# Side-chain requirements of a nanobody directed at thioredoxin

A phenylalanine at the end of a helix, lying beside the edge of a β-sheet, marked the site studied on the target, a thioredoxin from Gammaproteobacteria. The binder was a nanobody. All structures and changes in binding were computed, and none was measured.

Target sequence: MRRITTHDELEAEAQRHAYLLLKISASWCNPCQIYSPIIESVSKTRSDISVAEVDVDDMPAIRETFHVRSVPTLIMFKNGSAVDSLIGSQAVENVHAWIDHTIQA

Starting binder sequence: EVQLVESGGGLVQAGGSLRLSCAASGFTVSEYLMGWYRQAPGKQRVVVASIWRLGTTNYANSVKGRFTISRDNAKNTVYLQMNSLKPEDTAVYYCARKDLGGGGGLVSWGQGTQVTVSS

Structure prediction before any mutation:
């Protein structure tokens, strides 16, 4: 799972695939670290999305712009446009179902 | 060219209501995360409400329960219904389109509409 630290990197990643799953996390967030293997598994299982991670302290504008009120949070982007967010740690099957829902929308 | 044109601001007494409109052109409002921001004199511009592509809405705590964001996709227009207005709501209100945009930052802005709430 690629870690992104700059706006230019984020924009480039969003343009490489139609769908970008962005995990919003923080280094001080233990639930975020526990969630990482689940999201890594999702990344390895799916070929229809790009998966990346952003630390809110590296890119605080992401938190404000997309109303990220807690971490971890997932955001799905379609061609750079925010589709939906999934707040908090989720079971892997719920993450897959949510991704399917965002793609079908 | 992306354009956002706000209207509906004005002077209103505390406790009153206003409805702001944001007419968009150059893109389809239902395809983007749209929002309303406000900027009080001498303060930073802050988000007050957003509506996601799938219809989920978010509000700043200071306006929750009083403000409602909505959209009319047929008119390509986003609204902010402001009820129970307080003097603290006095600001220029801006419509915004939010995305991961190229080179222009995360937010495209309108010109703003002034809302003044008298005590």
């Amino acid at each position: 799972m690629r870690r992104i630290t700059t706006h230019d990197e984020l924009e480039a990643e969003a343009q490489r695939h139609a769908y970008l799953l962005l995990k919003i996390s923080a280094s001080w967030c233990n639930p975020c670290q526990i969630y990482s293997p689940i999201i890594e598994s999702v990344s390895k299982t799916r070929s229809d999305i790009s998966v990346a991670e952003v630390d809110v302290d590296d890119m605080p504008a992401i938190r404000e712009t997309f109303h990220v009120r807690s971490v971890p949070t997932l955001i799905m982007f379609k061609n750079g446009s925010a589709v939906d967010s999934l707040i908090g740690s989720q079971a892997v099957e719920n993450v897959h179902a949510w991704i399917d829902h965002t793609i079908q929308a | 060219e992306v354009q956002l044109v706000e209207s509906g601001g004005g002077l209103v007494q505390a406790g009153g209501s206003l409805r702001l409109s944001c007419a968009a052109s150059g893109f389809t409002v239902s395809e983007y995360l749209m929002g309303w921001y406000r900027q009080a004199p001498g303060k930073q511009r802050v988000v007050v409400a957003s509506i996601w592509r799938l219809g989920t809405t978010n509000y700043a705590n200071s306006v929750k329960g009083r403000f409602t964001i909505s959209r009319d996709n047929a008119k390509n227009t986003v609204y902010l219904q402001m009820n129970s207005l307080k003097p603290e709501d006095t600001a220029v209100y801006y419509c915004a389109r939010k995305d991961l945009g190229g080179g222009g930052g995360l937010v495209s802005w309108g010109q703003g509409t002034q809302v003044t709430v008298s005590s």

Numbering ran sequentially along each chain and followed no antibody scheme. The phenylalanine, target F66, initially met binder L33 in CDR1, W52 in CDR2 and L100 in CDR3. Each variant was made from, and compared with, the best design so far, termed the reference.

## 1. Positions 98 and 100

The model suggested that K to N at position 98, with L to S at position 100, left affinity far lower than before. K98 had hydrogen-bonded to target T65 and H67, while L100 had lain against target L10, F66 and F77 and paired its backbone with G80. The variant could not be placed reliably. Shorter polar side chains plausibly left this surface unfilled, although neither edit could be blamed alone.

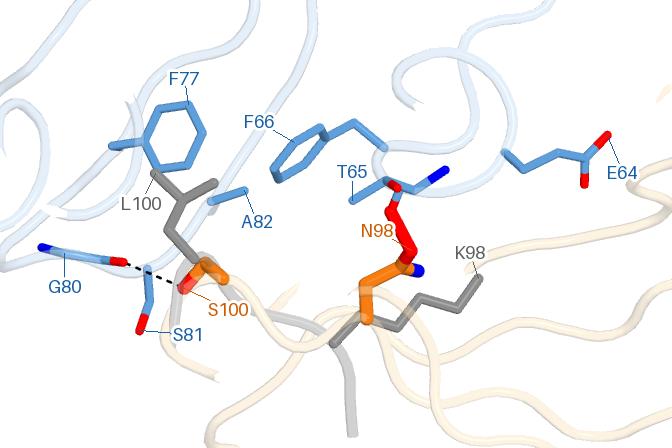
K to N at position 98 and L to S at position 100 near target T65, F66 and F77, with old side chains gray, new ones orange and target residues blue. In every panel, a dashed line is a polar contact in that particular model; a bond that most other predictions lack is treated as absent in the text.

## 2. Positions 56 and 58

With T to R at position 56 and N to D at position 58, the binder was predicted to bind far better. T56 had only grazed target D84, whereas R56 formed a salt bridge with it and a hydrogen bond to S85. Residue 58 rested against target H67 before and after. The long, cationic arginine offered the likelier explanation, though this variant did not separate the edits. Both were carried into the new reference.

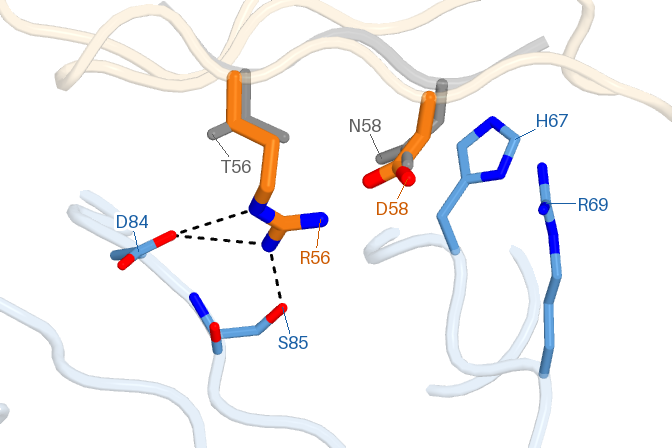
T to R at position 56 and N to D at position 58, with target H67, R69, D84 and S85.

## 3. Position 56

Introducing R to S at position 56 gave much looser predicted binding. The links to target D84 and S85 disappeared, and the binder adopted a different pose in which S56 hydrogen-bonded to the backbone of target A82. Because binder D58 remained, this variant isolated the importance of the arginine, whose reach and charge serine lacked.

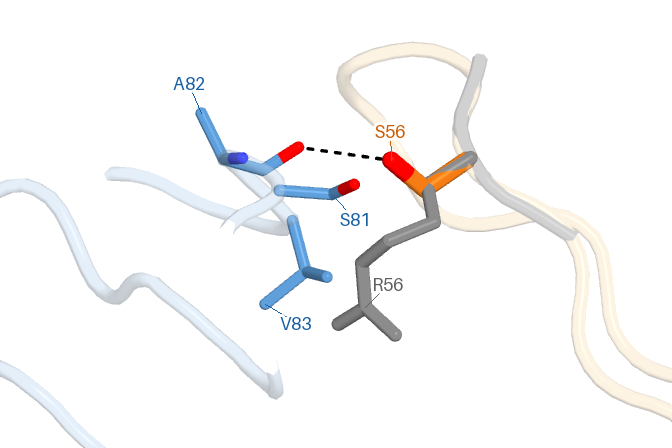
R to S at position 56 near target S81, A82 and V83, with the old binder laid onto the new pose.

## 4. Position 33

After L to W at position 33, the binder showed a large loss in computed affinity relative to the reference. L33 had fitted against target F66 and A82, and with tryptophan no dependable pose emerged. The rigid indole was probably too bulky for that space.

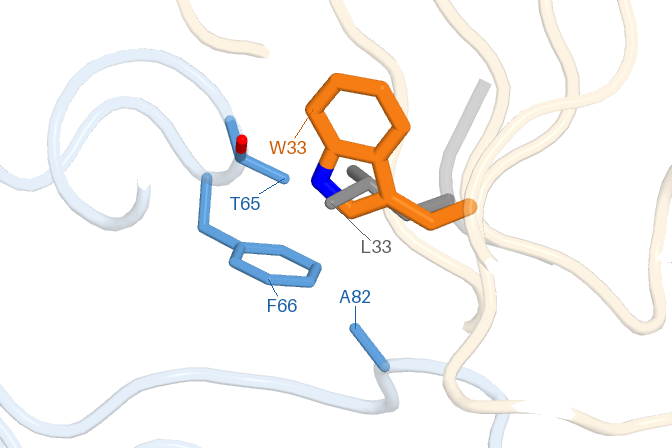
L to W at position 33, with target T65, F66 and A82.

## 5. Positions 59 and 99

For Y to F at position 59 with D to G at position 99, the prediction was essentially unchanged binding. Residue 59 hydrogen-bonded to target R69 through its backbone, which needed no tyrosine hydroxyl, and residue 99 stayed at the margin of the interface. Binder G101 gained a backbone hydrogen bond to target E11, while binder L100 lost contact with target F66. Neither edit was retained.

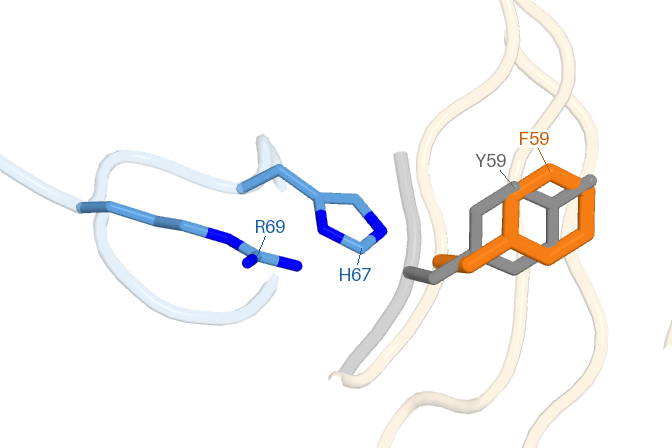
Y to F at position 59, with target H67 and R69.

## 6. Positions 54 and 59

Under L to P at position 54 and Y to L at position 59, modelled binding was severely impaired. L54 had covered target V83, D84 and A105, but proline reached only D84. Residue 59 kept its backbone bond to target R69. Lost packing or a proline-constrained CDR2 could explain the result, although removal of the aromatic ring at position 59 may also have contributed.

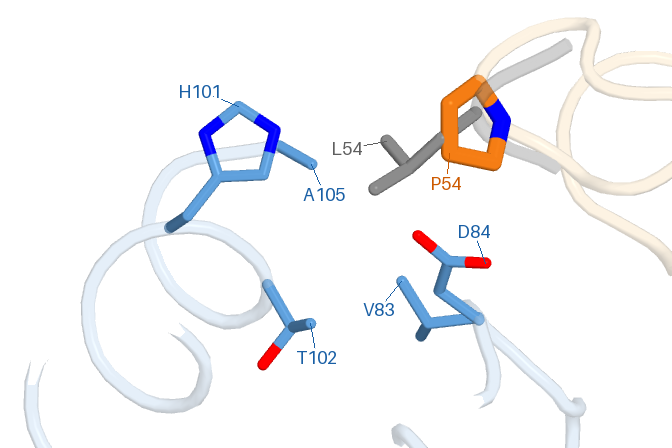
L to P at position 54, with target V83, D84 and A105.

## 7. Position 52

The model indicated that W to N at position 52 left affinity far below that of the reference. The tryptophan had spanned target F66, I75 and the strand from A82 to S85. A small amide presumably could not replace so broad a nonpolar face, and the variant had no credible placement.

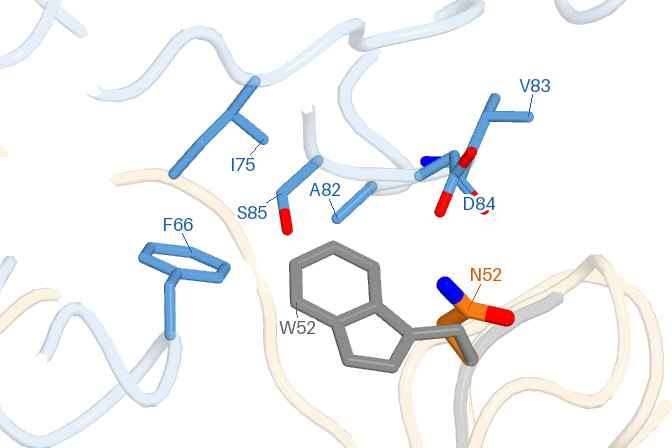
W to N at position 52 near target F66, I75 and A82 to S85, with the variant laid onto the earlier pose.

## 8. Position 100

As for L to K at position 100, the binder ended up with much worse predicted binding. Leucine had nestled among target L10, A14, F66 and F77, whereas lysine lay against S81 and lost the backbone pairing with G80. Binder E31 and Y32 released target S81, and new hydrogen bonds from binder Y37 to target E64 and H67 did not compensate. The hydrophobic patch apparently disfavored a buried charge.

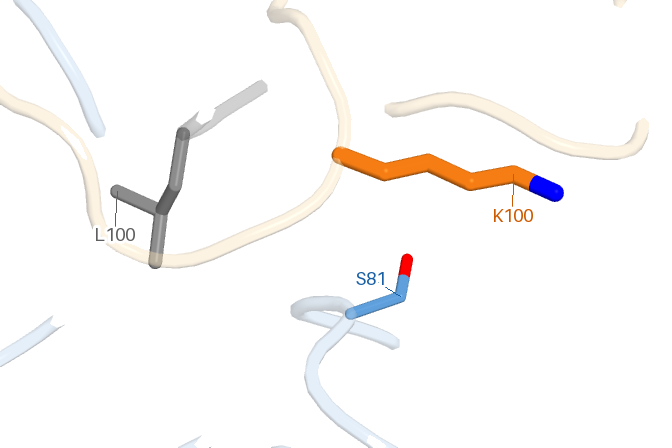
L to K at position 100 near target S81, with the old binder laid onto the new pose.

## 9. Positions 56 and 58

When R to I at position 56 and D to N at position 58 were introduced, computed binding became far looser. Isoleucine could not reproduce the polar bonds to target D84 and S85, and the pose became uncertain. Since asparagine merely restored the starting residue beside target H67, loss of the arginine was the more probable cause, in keeping with variant 3.

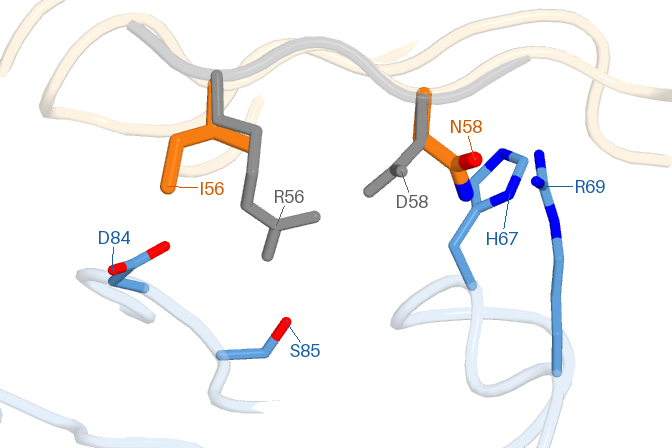
R to I at position 56 and D to N at position 58 near target H67, D84 and S85, with the variant laid onto the earlier pose.

## 10. Position 106

After L to E at position 106, the binder showed a loss in predicted affinity. L106 had leaned on the target helix at A61, I62 and T65, where glutamate found no lasting contact, probably because a carboxylate suited this largely nonpolar surface poorly. Elsewhere, target V83 gained backbone hydrogen bonds to binder R53 and L54 but lost its contact with binder W52.

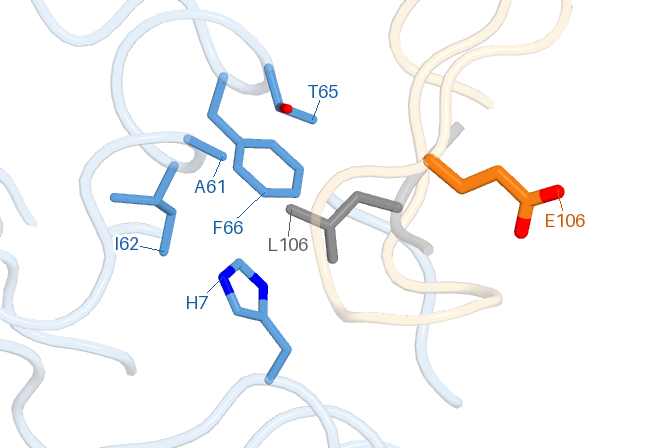
L to E at position 106, with target A61, I62 and T65.

## 11. Position 33

For L to S at position 33, the computed verdict was greatly weakened binding. Serine offered little to replace leucine against target F66 and A82, and the model settled on no trustworthy arrangement. Together with the tryptophan variant, this suggested a need for a nonpolar side chain of intermediate size.

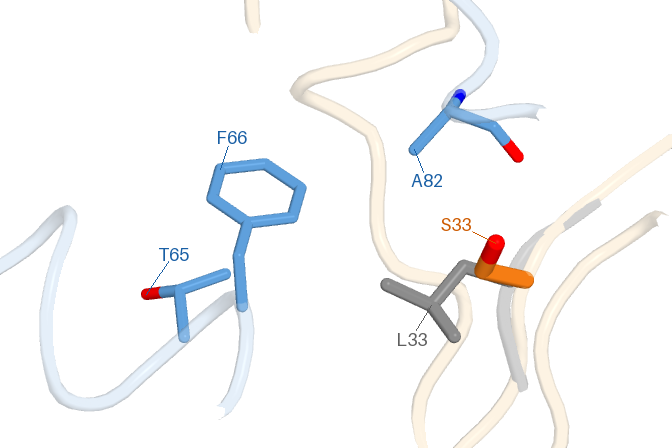
L to S at position 33 near target F66 and A82, with the variant laid onto the earlier pose.

## 12. Positions 101 and 104

Under G to A at position 101 and G to V at position 104, predicted binding was preserved. A101 only brushed target E11, and V104 made a backbone hydrogen bond to target H7, while binder W52 lost contact with target I75. This stretch of CDR3 seemed to tolerate added side chains without net benefit, and the glycines were kept.

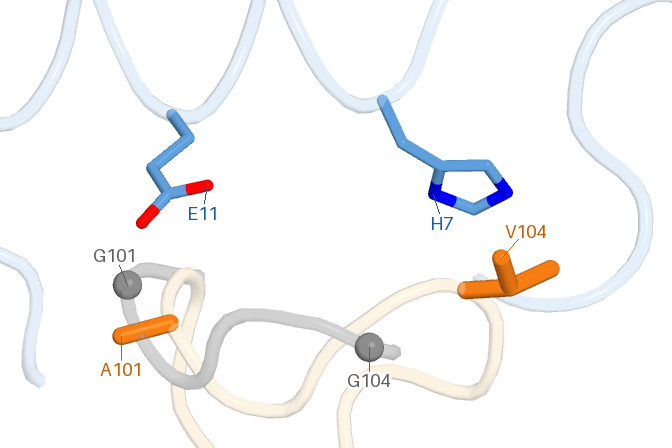
G to A at position 101 and G to V at position 104 near target H7 and E11, with the old binder laid onto the new pose.

## 13. Position 107

The model suggested that V to N at position 107 left affinity lower than before. Valine had made only glancing contact with target T65, and asparagine made none that persisted. So small a difference in contacts did not explain the loss.

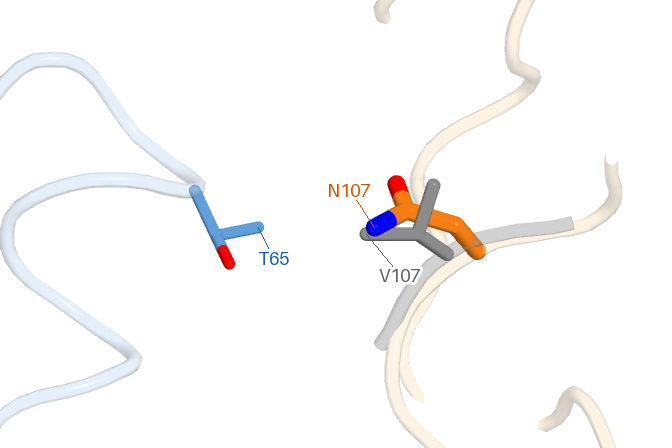
V to N at position 107, with target T65.

## 14. Positions 56 and 99

With R to E at position 56 and D to K at position 99, the binder was expected to bind far worse. No reliable complex was obtained. Glutamate replaced the salt-bridge partner of target D84 with a like charge, which was probably repulsive. D99 had scarcely reached target G80 and S81, but the effect of reversing its charge could not be separated.

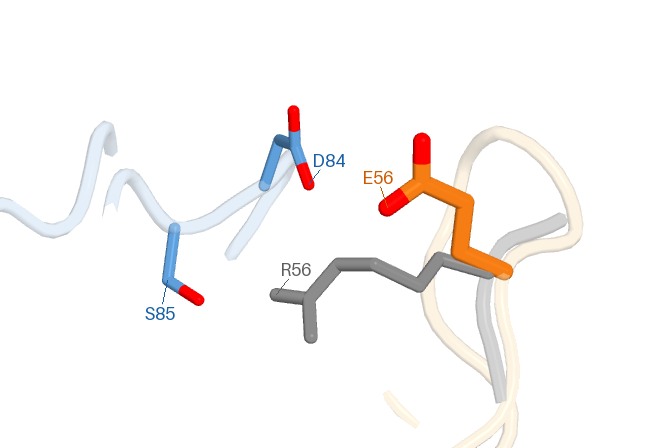
R to E at position 56 near target D84 and S85, with the variant laid onto the earlier pose.

## 15. Position 33

Introducing L to M at position 33 gave tighter predicted binding. Methionine met the same target residues as leucine, F66 and A82, so the contacts alone did not account for the gain. Its flexible, unbranched chain may have fitted the space more closely while remaining nonpolar. This variant became the reference, retaining R56 and D58.

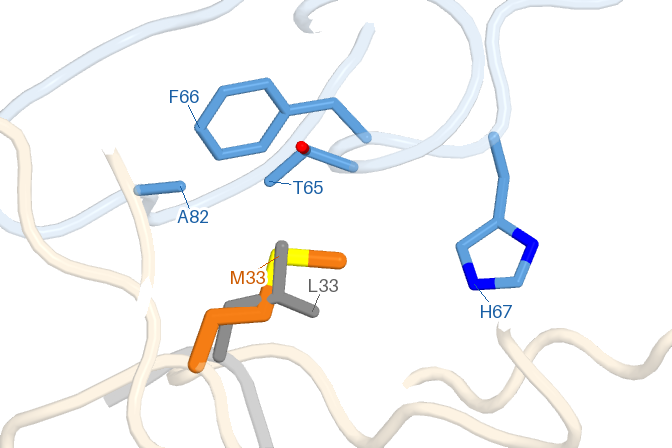
L to M at position 33, with target T65, F66, H67 and A82.

## 16. Positions 53 and 58

After R to F at position 53 and D to L at position 58, the binder showed a steep loss in modelled affinity. R53 had lain against target V83 and K78, despite sharing the latter's charge, and D58 against target H67. Although the edits removed that apparent repulsion, the variant lacked a well-defined pose. One or both positions may have preferred a polar side chain.

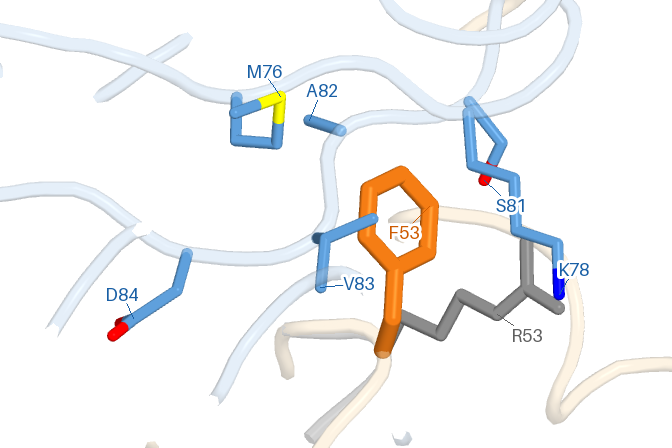
R to F at position 53 near target K78 and V83, with the variant laid onto the earlier pose.

## 17. Position 52

For W to Y at position 52, the prediction was sharply weakened binding. Of the target surface covered by tryptophan, tyrosine retained only D84. The pose shifted, bringing binder M33 onto the target strand from A82 to D84, while binder E31 and S50 lost contacts with target S81 and H67, respectively. Aromatic character alone appeared insufficient without the breadth of the indole.

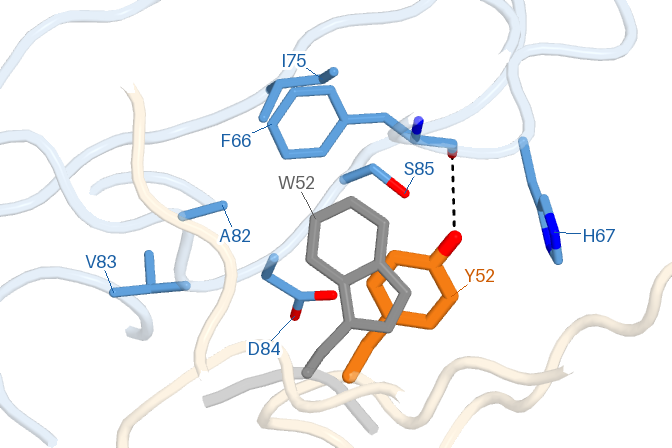
W to Y at position 52, with target F66, I75 and A82 to S85.

## 18. Positions 56 and 99

Under R to S at position 56 and D to S at position 99, computed binding was heavily impaired. R56 had held target D84 and S85, including the latter's backbone, whereas D99 had merely skirted target N79 to S81. The variant could not be positioned with confidence. Serine at position 56 had already been very costly alone and probably sufficed to explain this result.

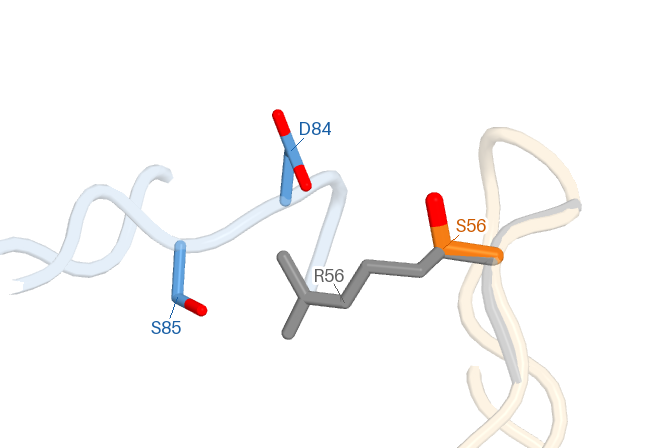
R to S at position 56 near target D84 and S85, with the variant laid onto the earlier pose.

## 19. Position 98

The model suggested that K to I at position 98 left affinity about where it was. Isoleucine gave up the hydrogen bond to the backbone of target T65, but still rested on that residue and also reached F66. Added nonpolar contact may have offset the lost bond. The edit was not carried forward.

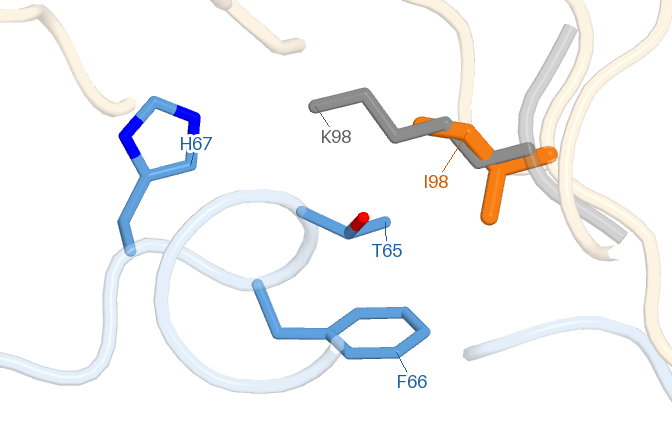
K to I at position 98, with target T65, F66 and H67.

## The final design and the preferences of the site

The best design overall was variant 15, which combined L to M at position 33, T to R at position 56 and N to D at position 58. It was predicted to bind far better than the starting nanobody, and its interface was modelled with confidence.

Final binder sequence: EVQLVESGGGLVQAGGSLRLSCAASGFTVSEYMMGWYRQAPGKQRVVVASIWRLGRTDYANSVKGRFTISRDNAKNTVYLQMNSLKPEDTAVYYCARKDLGGGGGLVSWGQGTQVTVSS

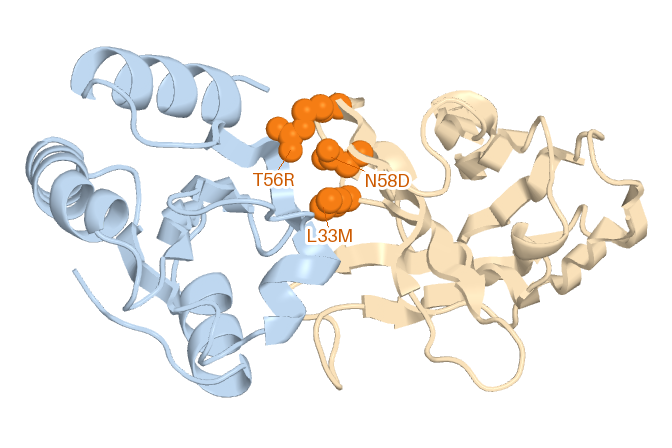
The final complex, with the target pale blue, the binder pale orange and side chains differing from the start as orange spheres.

The predictions favored a nonpolar core around target F66. It comprised a broad tryptophan at binder position 52, a medium-sized side chain at 33, preferably methionine, and leucine at 100 against target L10, A14 and F77. Beside this core, they favored arginine at binder position 56 to engage target D84 and S85. Leucine at 106 and valine at 107 were preferred to the polar replacements tried, while the support for binder R53, L54 and D58 came only from paired edits.

Position 98 accepted lysine or isoleucine, and certain paired edits at 59 and 99, or at 101 and 104, made little difference. The predictions argued against shrinking residue 52, placing a very large or a small polar residue at 33, putting lysine at 100 or glutamate at 106 against nonpolar surfaces, and depriving target D84 of its cationic partner.